Nanobody design against demethylrebeccamycin-D-glucose O-methyltransferase

Target sequence: MSEGPYVHGYSPRESERLHDQADTLAELLHCDTRYDPGERVLEAGCGVGAQTIHLAANSPTARFTCIDINPLSLEQARRLAESRQLTNVQFRQASLFELPFDDASFDHVFVCFVLEHLADPLGALAELRRVLKPGGTLTVIEGDHGSAYFHPDSPHARAAIQTLIDLQATAGGDSLIGRRLYPLLRAAGFEQVHVRPREVYADASRPAWVEGFTRNTFTAMVAGVREAAIDAALLPAERFDQGLADLERTAGNNGTFCYTFFKAVAVR

Starting nanobody: QLQLVESGGGLVQAGGSLRLSCTASGSASLMGWFRQGPGKEREFVAYIDVSDGSTYYADSVKGRFTISRDNAKNTLYLQMNSLKSEDTAVYYCAAISEYRINEAVWGKGTRVTVSS

Predicted starting complex, target first:
Amino acid sequence: MSEGPYVHGYSPRESERLHDQADTLAELLHCDTRYDPGERVLEAGCGVGAQTIHLAANSPTARFTCIDINPLSLEQARRLAESRQLTNVQFRQASLFELPFDDASFDHVFVCFVLEHLADPLGALAELRRVLKPGGTLTVIEGDHGSAYFHPDSPHARAAIQTLIDLQATAGGDSLIGRRLYPLLRAAGFEQVHVRPREVYADASRPAWVEGFTRNTFTAMVAGVREAAIDAALLPAERFDQGLADLERTAGNNGTFCYTFFKAVAVR
Amino acid sequence: QLQLVESGGGLVQAGGSLRLSCTASGSASLMGWFRQGPGKEREFVAYIDVSDGSTYYADSVKGRFTISRDNAKNTLYLQMNSLKSEDTAVYYCAAISEYRINEAVWGKGTRVTVSS
């Protein structure tokens, strides 16, 4: 019996499936976000660059300034952009509440999955509006964790999801913020506010969505709060774990899963 | 709430070695080290991606420092070899929480002094 030594750990088919998963969500959210040549765009709250790489690739002749408060996130974002050979991005540590830019510096502002974490989203939007040129656009994308529905239904799954919602609320955020983007952006003084839902639907005929979203995005996010939820006495461990098991069943051959993102575009 | 506690700092002679530890009290998706030398801004040293174990180093420490993680102990390490006087700094552990991504999570720091 002989077998060659293991040289590489990763099959081309597995790599292709992972790429398809990432491209699918990016297509849903970013396919219609394009900027003109030479335009200056602020990405506020870029995190580890997960959205940055799609924005920059979709608009290779626009110039992106990407900010986040967390410098560890920015180091990974820089590495990711370099690995994708993106030359139209720059990263800077900054607070959304005190932007180090002059009034009317940017043609566009892009914000994705940030406002849900802020205790004062209107304060952040005021700063973003200040640095945006009159007539410039703001794009905001946010989810709504209360929009998840699925088969098989489960009160345990709904309870586990509720702990995620409650923990974000306790931290001063709002994981339901996507549903209120319209009135929020109007209150912040933006005009021509246009909001559309971006619906996720997954079943076994769409294995990239089942694996990429139901399992590795949504269920993983709920699982990530397990210890916090138990420590805060929001749900006993046994009930939380039953909720996770029930979410896994929605990823099975006879399961279905739905979730809504909201995408807003508005004008200063 | 993710909390980080560093240890292992101290006085060491140039050319020497030291290992820093950082124990985390929760789940993180990315962990790393920063440092702040006297009169300088805090600068990046190294990170490890918890999901796949991939690592990245600042150019100034490549080949001399090694970042690693013990999953069972939820502990991050920084092995520092061939230390130079310019490595003198307070070293901070940093992390990104898996569910509170809008927060910079820092330890209180551990001091490293490299004598010539």
């Amino acid at each position: 019996m002989s077998e060659g030594p293991y040289v590489h750990g990763y099959s081309p088919r597995e790599s292709e499936r992972l790429h398809d998963q990432a491209d699918t969500l990016a297509e849903l959210l970013h396919c219609d976000t394009r900027y003109d040549p030479g335009e200056r765009v602020l990405e506020a709250g870029c995190g580890v660059g997960a959205q940055t790489i799609h924005l920059a690739a979709n608009s290779p002749t626009a110039r992106f300034t990407c900010i986040d408060i967390n410098p560890l996130s920015l180091e990974q974002a820089r590495r990711l952009a370099e690995s994708r050979q993106l030359t139209n991005v720059q990263f800077r540590q900054a607070s959304l509440f005190e932007l180090p830019f002059d009034d009317a510096s940017f043609d566009h502002v892009f914000v994705c999955f940030v406002l849900e974490h802020l205790a004062d989203p209107l304060g952040a939007l005021a700063e973003l509006r200040r640095v945006l040129k009159p007539g410039g656009t703001l794009t905001v994308i946010e989810g709504d964790h209360g929009s998840a529905y699925f088969h098989p239904d489960s009160p345990h799954a709904r309870a586990a999801i509720q702990t995620l919602i409650d923990l974000q609320a306790t931290a001063g955020g709002d994981s339901l913020i996507g549903r209120r983007l319209y009135p929020l952006l109007r209150a912040a003084g933006f005009e021509q506010v246009h909001v559309r839902p971006r619906e996720v639907y997954a079943d076994a005929s769409r294995p990239a969505w089942v694996e990429g979203f139901t399992r590795n995005t949504f269920t993983a996010m709920v699982a990530g709060v397990r210890e916090a939820a138990i420590d805060a006495a929001l749900l006993p461990a046994e009930r939380f774990d039953q909720g996770l098991a029930d979410l896994e069943r929605t990823a099975g051959n006879n399961g279905t899963f739905c979730y809504t993102f909201f995408k807003a575009v508005a004008v200063r | 709430q993710l909390q980080l506690v560093e240890s292992g700092g101290g006085l060491v002679q140039a050319g020497g070695s030291l290992r820093l530890s950082c124990t985390a009290s929760g789940s993180a998706s990315l962990m790393g080290w920063f440092r702040q030398g006297p009169g300088k801004e805090r600068e990046f040293v190294a990170y490890i991606d918890v999901s796949d174990g991939s690592t990245y180093y600042a150019d100034s420490v490549k080949g001399r420092f090694t970042i690693s993680r013990d999953n069972a102990k939820n502990t991050l390490y920084l092995q520092m070899n061939s230390l130079k006087s310019e490595d003198t700094a307070v070293y901070y552990c940093a992390a990104i929480s898996e569910y509170r991504i809008n927060e910079a999570v820092w330890g209180k720091g551990t001091r490293v002094t490299v004598s010539s």

All structures and binding effects described here are computed predictions, not measurements.

1. Problem: Is a design with the binder's Ser29 changed to Ile worth synthesizing for tighter binding? Solution: No, it is predicted to bind worse. This position in the first binding loop makes no lasting contact with either side chain, so local contacts do not explain the loss. The binder does shift, and its Tyr99 leaves target Ala228. The starting nanobody remains the working design.

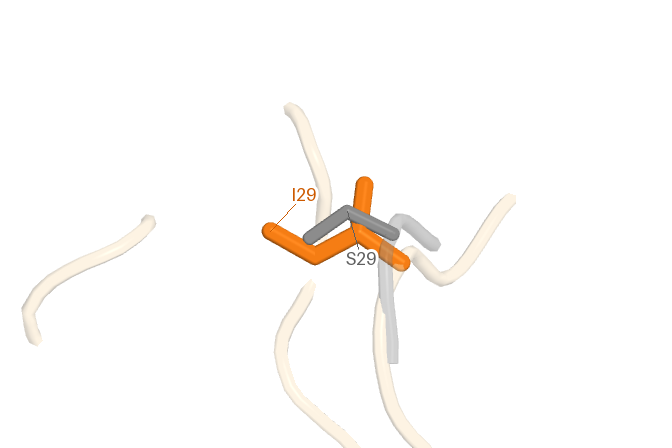
Ser29 to Ile, with the old side chain gray and the new one orange; target residues, blue in close-ups, are too distant to appear here. Only one of the repeated predictions is pictured each time, with dashes for its possible hydrogen bonds; the discussion ignores those that don't recur across predictions.

2. Problem: Identify the impact of Ile96 to Gln on binding strength. Solution: Predicted strength falls sharply. Ile96, in the binder's third loop, rests against target Leu72 and Ser73. Gln trades that packing for hydrogen bonds to target Asn70 and Ser73, and the binder moves. The longer side chain may fit poorly despite those bonds. Ile96 stays.

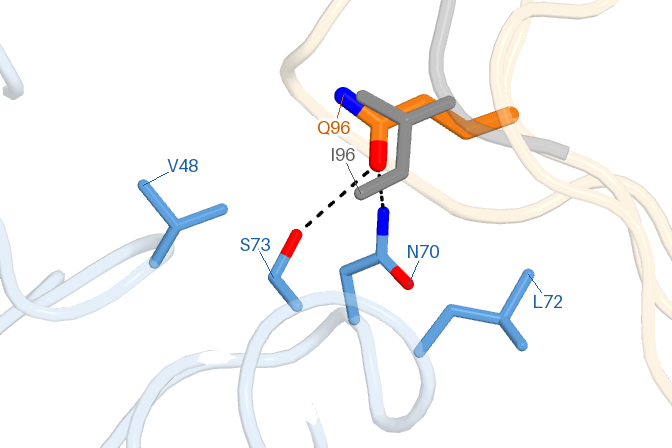
Ile96 to Gln, beside target Asn70, Leu72 and Ser73.

3. Problem: Does Tyr99 to Phe compromise recognition of the target? Solution: No, predicted recognition is about the same. In the third loop, Tyr99 lies against target Val225 and Ala228. Phe, lacking the hydroxyl, keeps Val225 and meets target Leu167, Gln168 and Ala171. The ring seems to exchange one surface for a comparable one, and the replacement is not kept.

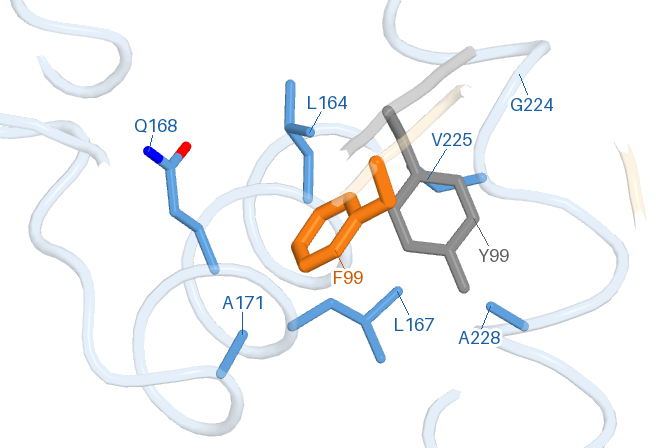
Tyr99 to Phe, with target Leu167, Gln168, Ala171, Val225 and Ala228.

4. Problem: Are Ile96 to Glu and Tyr99 to Trp together likely to make the binder stickier? Solution: No, it is predicted to be far less sticky. This design cannot be placed reliably on the target, so its contacts are unknown. A charge next to target Leu72 or a bulkier ring near target Val225 could be responsible. Both replacements are dropped.

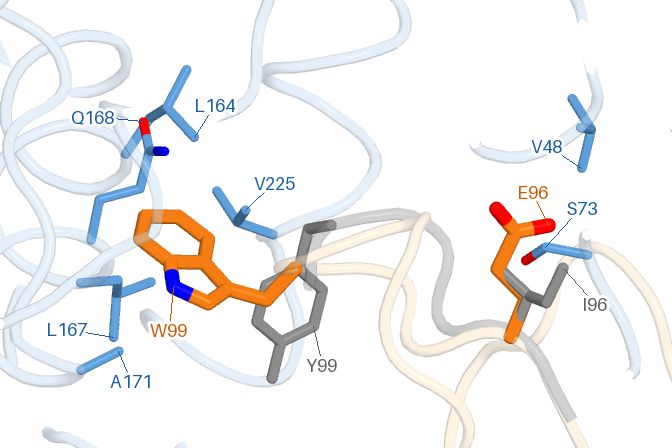
Ile96 to Glu and Tyr99 to Trp, overlaid on the working design's pose near target Ser73, Leu167 and Val225.

5. Problem: Suppose Ile96 to Thr were present. Would this be a poorer binder? Solution: No, it is predicted to be a better one. Packing against target Leu72 and Ser73 gives way to a hydrogen bond with target Asn70. Gln also reaches Asn70, so the advantage probably lies in offering a polar group on a compact side chain, branched like Ile. Thr96 enters the working design.

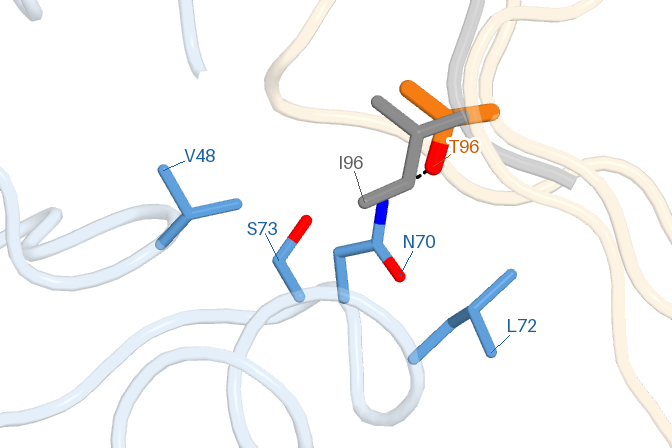
Ile96 to Thr, beside target Asn70, Leu72 and Ser73.

6. Problem: Is a design adding Ser51 to Gly and Asn102 to Leu worth synthesizing for tighter binding? Solution: Yes, it is expected to bind better. In the second loop, Ser51 has no stable contact, while Gly grazes target Arg13. In the third, Leu102 lies against target His117 as Asn does, perhaps offering the ring a better nonpolar surface. Binder Thr96 gains a hydrogen bond to target Ser73, and binder Glu103 meets target Ile69. Neither replacement can be credited alone, and both join the working design.

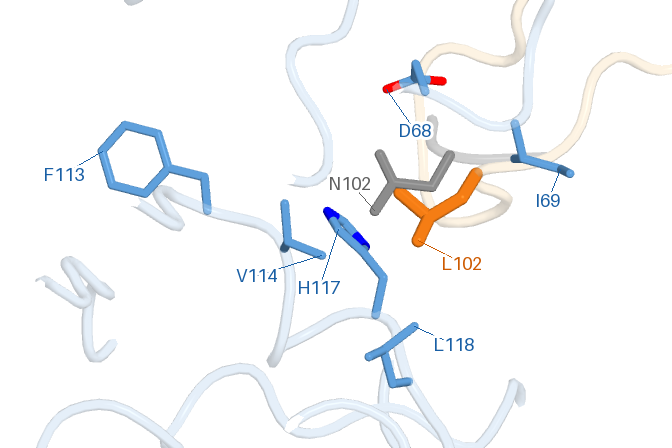
Asn102 to Leu, with target Ile69, Val114, His117 and Leu118.

7. Problem: Identify the impact of Tyr47 to Glu with Ala95 to Ser on binding strength. Solution: Computed strength drops greatly. Tyr47, just before the second loop, spans target Leu72, Glu75, Gln76 and Arg79 along a helix. Glu retains only Leu72 and may be repelled by Glu75. Binder position 95 makes only glancing contact either way, and Thr96 loses its bond to target Ser73. The missing ring is a plausible cause, though not tested alone. Neither replacement is kept.

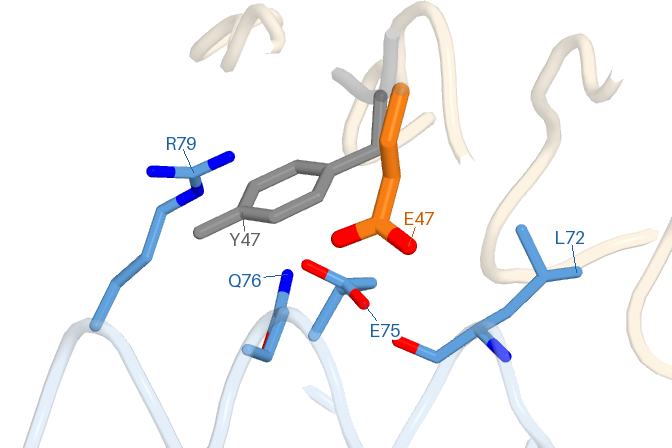
Tyr47 to Glu, facing target Leu72, Glu75, Gln76 and Arg79.

8. Problem: Do Tyr47 to Arg and Gly51 to Trp compromise recognition? Solution: Yes, predicted recognition suffers severely. Arg47 forms a salt bridge with target Glu75 but lacks Tyr's contact with target Arg79. Trp51 spreads over target Pro12 through Glu16, where Gly hardly reaches. Meanwhile binder Leu30 and Asp49 lose their hold on target Gln76, and binder Thr96 its bond to target Ser73. The new contacts apparently displace more useful ones, and the working design stands.

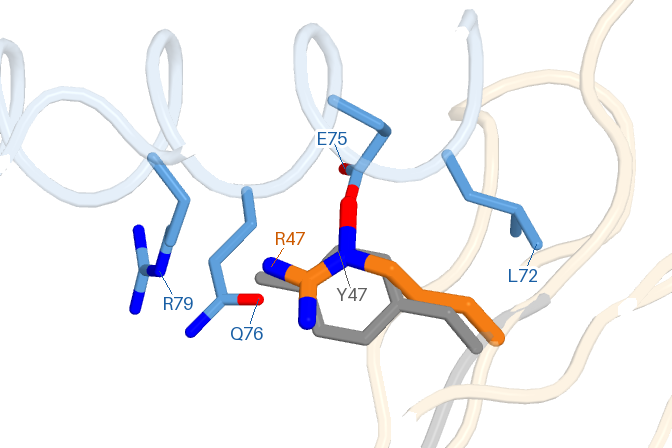
Tyr47 to Arg, facing target Leu72, Glu75, Gln76 and Arg79.

9. Problem: Is Glu98 to Ile likely to make the binder stickier? Solution: No, it is expected to be less sticky. Glu98, in the third loop, only brushes target Ser11, whereas Ile settles against target Val7 as the binder shifts. That added packing does not explain the decline, though a polar residue may suit this lightly engaged position better. Glu98 stays.

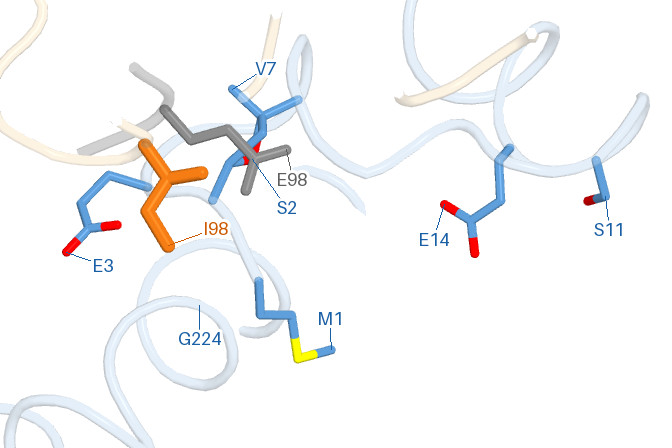
Glu98 to Ile, with target Val7, Ser11, Glu14 and Gly224.

10. Problem: Suppose Leu30 to Met were present. Would the binder become poorer? Solution: Yes, it is predicted to be poorer. From the first loop, both side chains touch target Leu72 and Gln76. With Met, however, the hydrogen bonds from binder Asp49 to target Gln76 and from binder Thr96 to target Ser73 disappear. Leu's branched shape may seat the binder so that these can form, and it is retained.

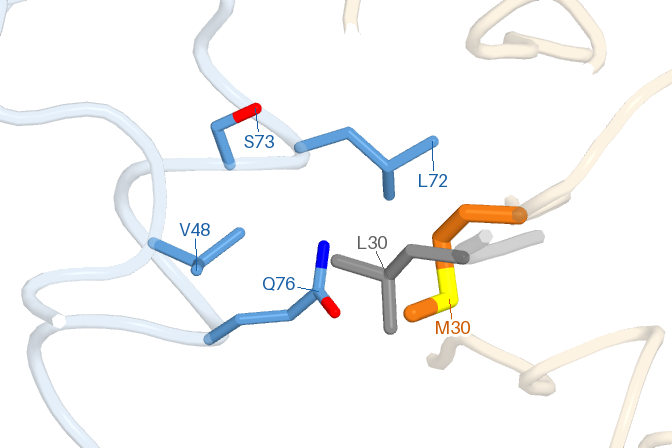
Leu30 to Met, near target Leu72, Ser73 and Gln76.

11. Problem: Is a design with Ala94 to Ser and Leu102 to Pro worth synthesizing for tighter binding? Solution: Probably not; predicted binding is essentially unchanged. Position 94, at the base of the third loop, skims target Leu72 either way. Pro102 gives up target His117 and only grazes target Ile69 and Asn70, which suggests that Leu's packing on His117 is not essential. Neither replacement is carried forward.

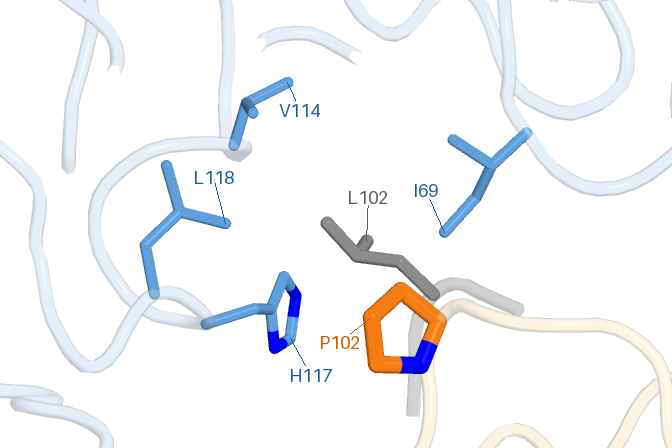
Leu102 to Pro, with target Ile69, Val114, His117 and Leu118.

12. Problem: Identify the impact of Glu98 to His with Leu102 to Tyr on binding strength. Solution: Modelled strength decreases. His98 swaps a faint contact with target Ser11 for packing against target Gly224. Tyr102 keeps target His117 and adds target Ile69, Leu96 and Leu118. Yet binder Glu103 leaves Ile69, and binder Thr96 loses its bond to target Ser73. Either ring might be displacing the third loop, and both replacements are discarded.

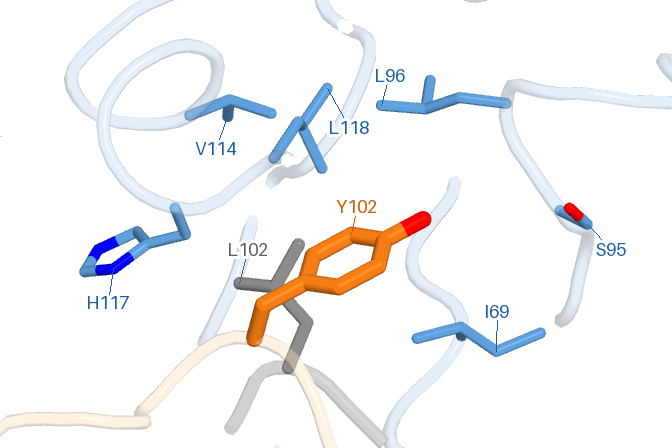
Leu102 to Tyr, with target Ile69, Leu96, His117 and Leu118.

13. Problem: Does Leu30 to His compromise recognition? Solution: Yes, predicted recognition is far worse. His keeps contact with target Gln76 and hydrogen bonds to it, but abandons target Leu72. Binder Asp49 and Thr96 lose their bonds to target Gln76 and Ser73, respectively, and binder Tyr47 leaves target Arg79. A polar ring seems a poor substitute for Leu's nonpolar fit, and Leu30 stays.

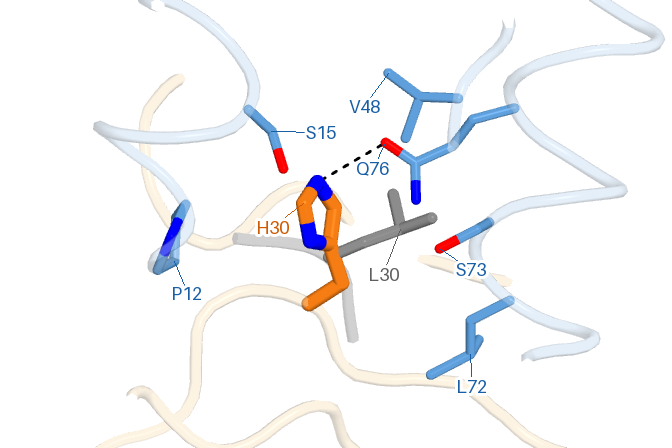
Leu30 to His, near target Leu72, Ser73 and Gln76.

14. Problem: Is Asp52 to Ser likely to make the binder stickier? Solution: No, predicted binding is about the same. Asp52, in the second loop, has no persistent partner, and Ser only just reaches target Pro12. The position appears too peripheral for the lost charge to matter. The working design is unchanged.

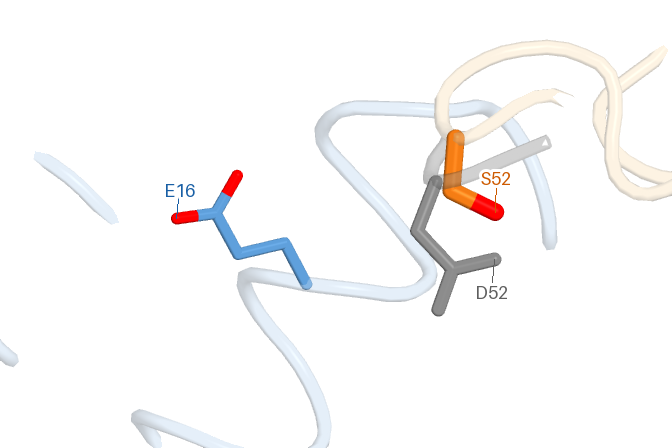
Asp52 to Ser, with target Glu16.

15. Problem: Suppose Leu102 to Asp were present. Would the binder become poorer? Solution: Yes, it is computed to bind less well. Leu's packing on target His117 fades to light contact with target Ile69, Asn70 and His117. Binder Tyr47 also leaves target Arg79, and binder Thr96 loses its bond to target Ser73. Since the design with Pro tolerates losing His117, the likelier problem is a charge beside a largely nonpolar patch. Leu102 stays.

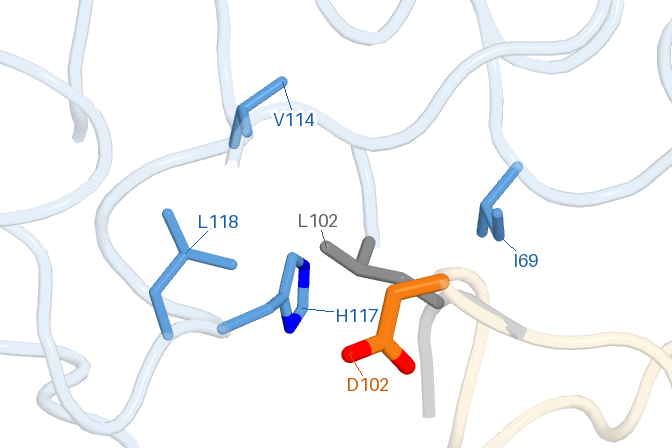
Leu102 to Asp, with target Ile69, Val114, His117 and Leu118.

The best overall is design 6, which carries Ser51 to Gly, Ile96 to Thr and Asn102 to Leu. It is predicted to bind far better than the starting nanobody, with a confidently modelled interface.

Final sequence: QLQLVESGGGLVQAGGSLRLSCTASGSASLMGWFRQGPGKEREFVAYIDVGDGSTYYADSVKGRFTISRDNAKNTLYLQMNSLKSEDTAVYYCAATSEYRILEAVWGKGTRVTVSS

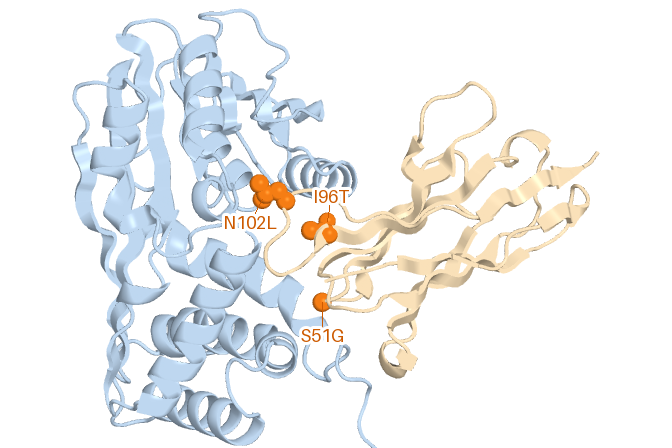
The final complex, with the target pale blue, the binder pale orange and the replacements at positions 51, 96 and 102 as orange spheres.

The predictions favor a binder that covers the target helix from Pro71 to Arg79 with nonpolar and aromatic side chains: Leu30, Phe34, Phe44, Tyr47, Tyr56 and Trp106. Of these, only Leu30 and Tyr47 are varied, and every design replacing either fares worse. Hydrogen bonds complement the packing, from binder Asp49 to target Gln76 and from the small, polar Thr96 to target Asn70 and Ser73. Further out on the binder, the predictions favor Glu at 98, accept Tyr or Phe at 99, and prefer a modest nonpolar residue at 102, with Leu102 and Gly51 supported as a pair.

They disfavor long polar side chains at binder position 96, Asp at 102, and the designs with a charge at 47. Above all, they caution against gaining contacts at the expense of existing ones: many designs with weaker predicted binding lose the hydrogen bonds to target Ser73 or Gln76, even when the new side chain touches more of the target.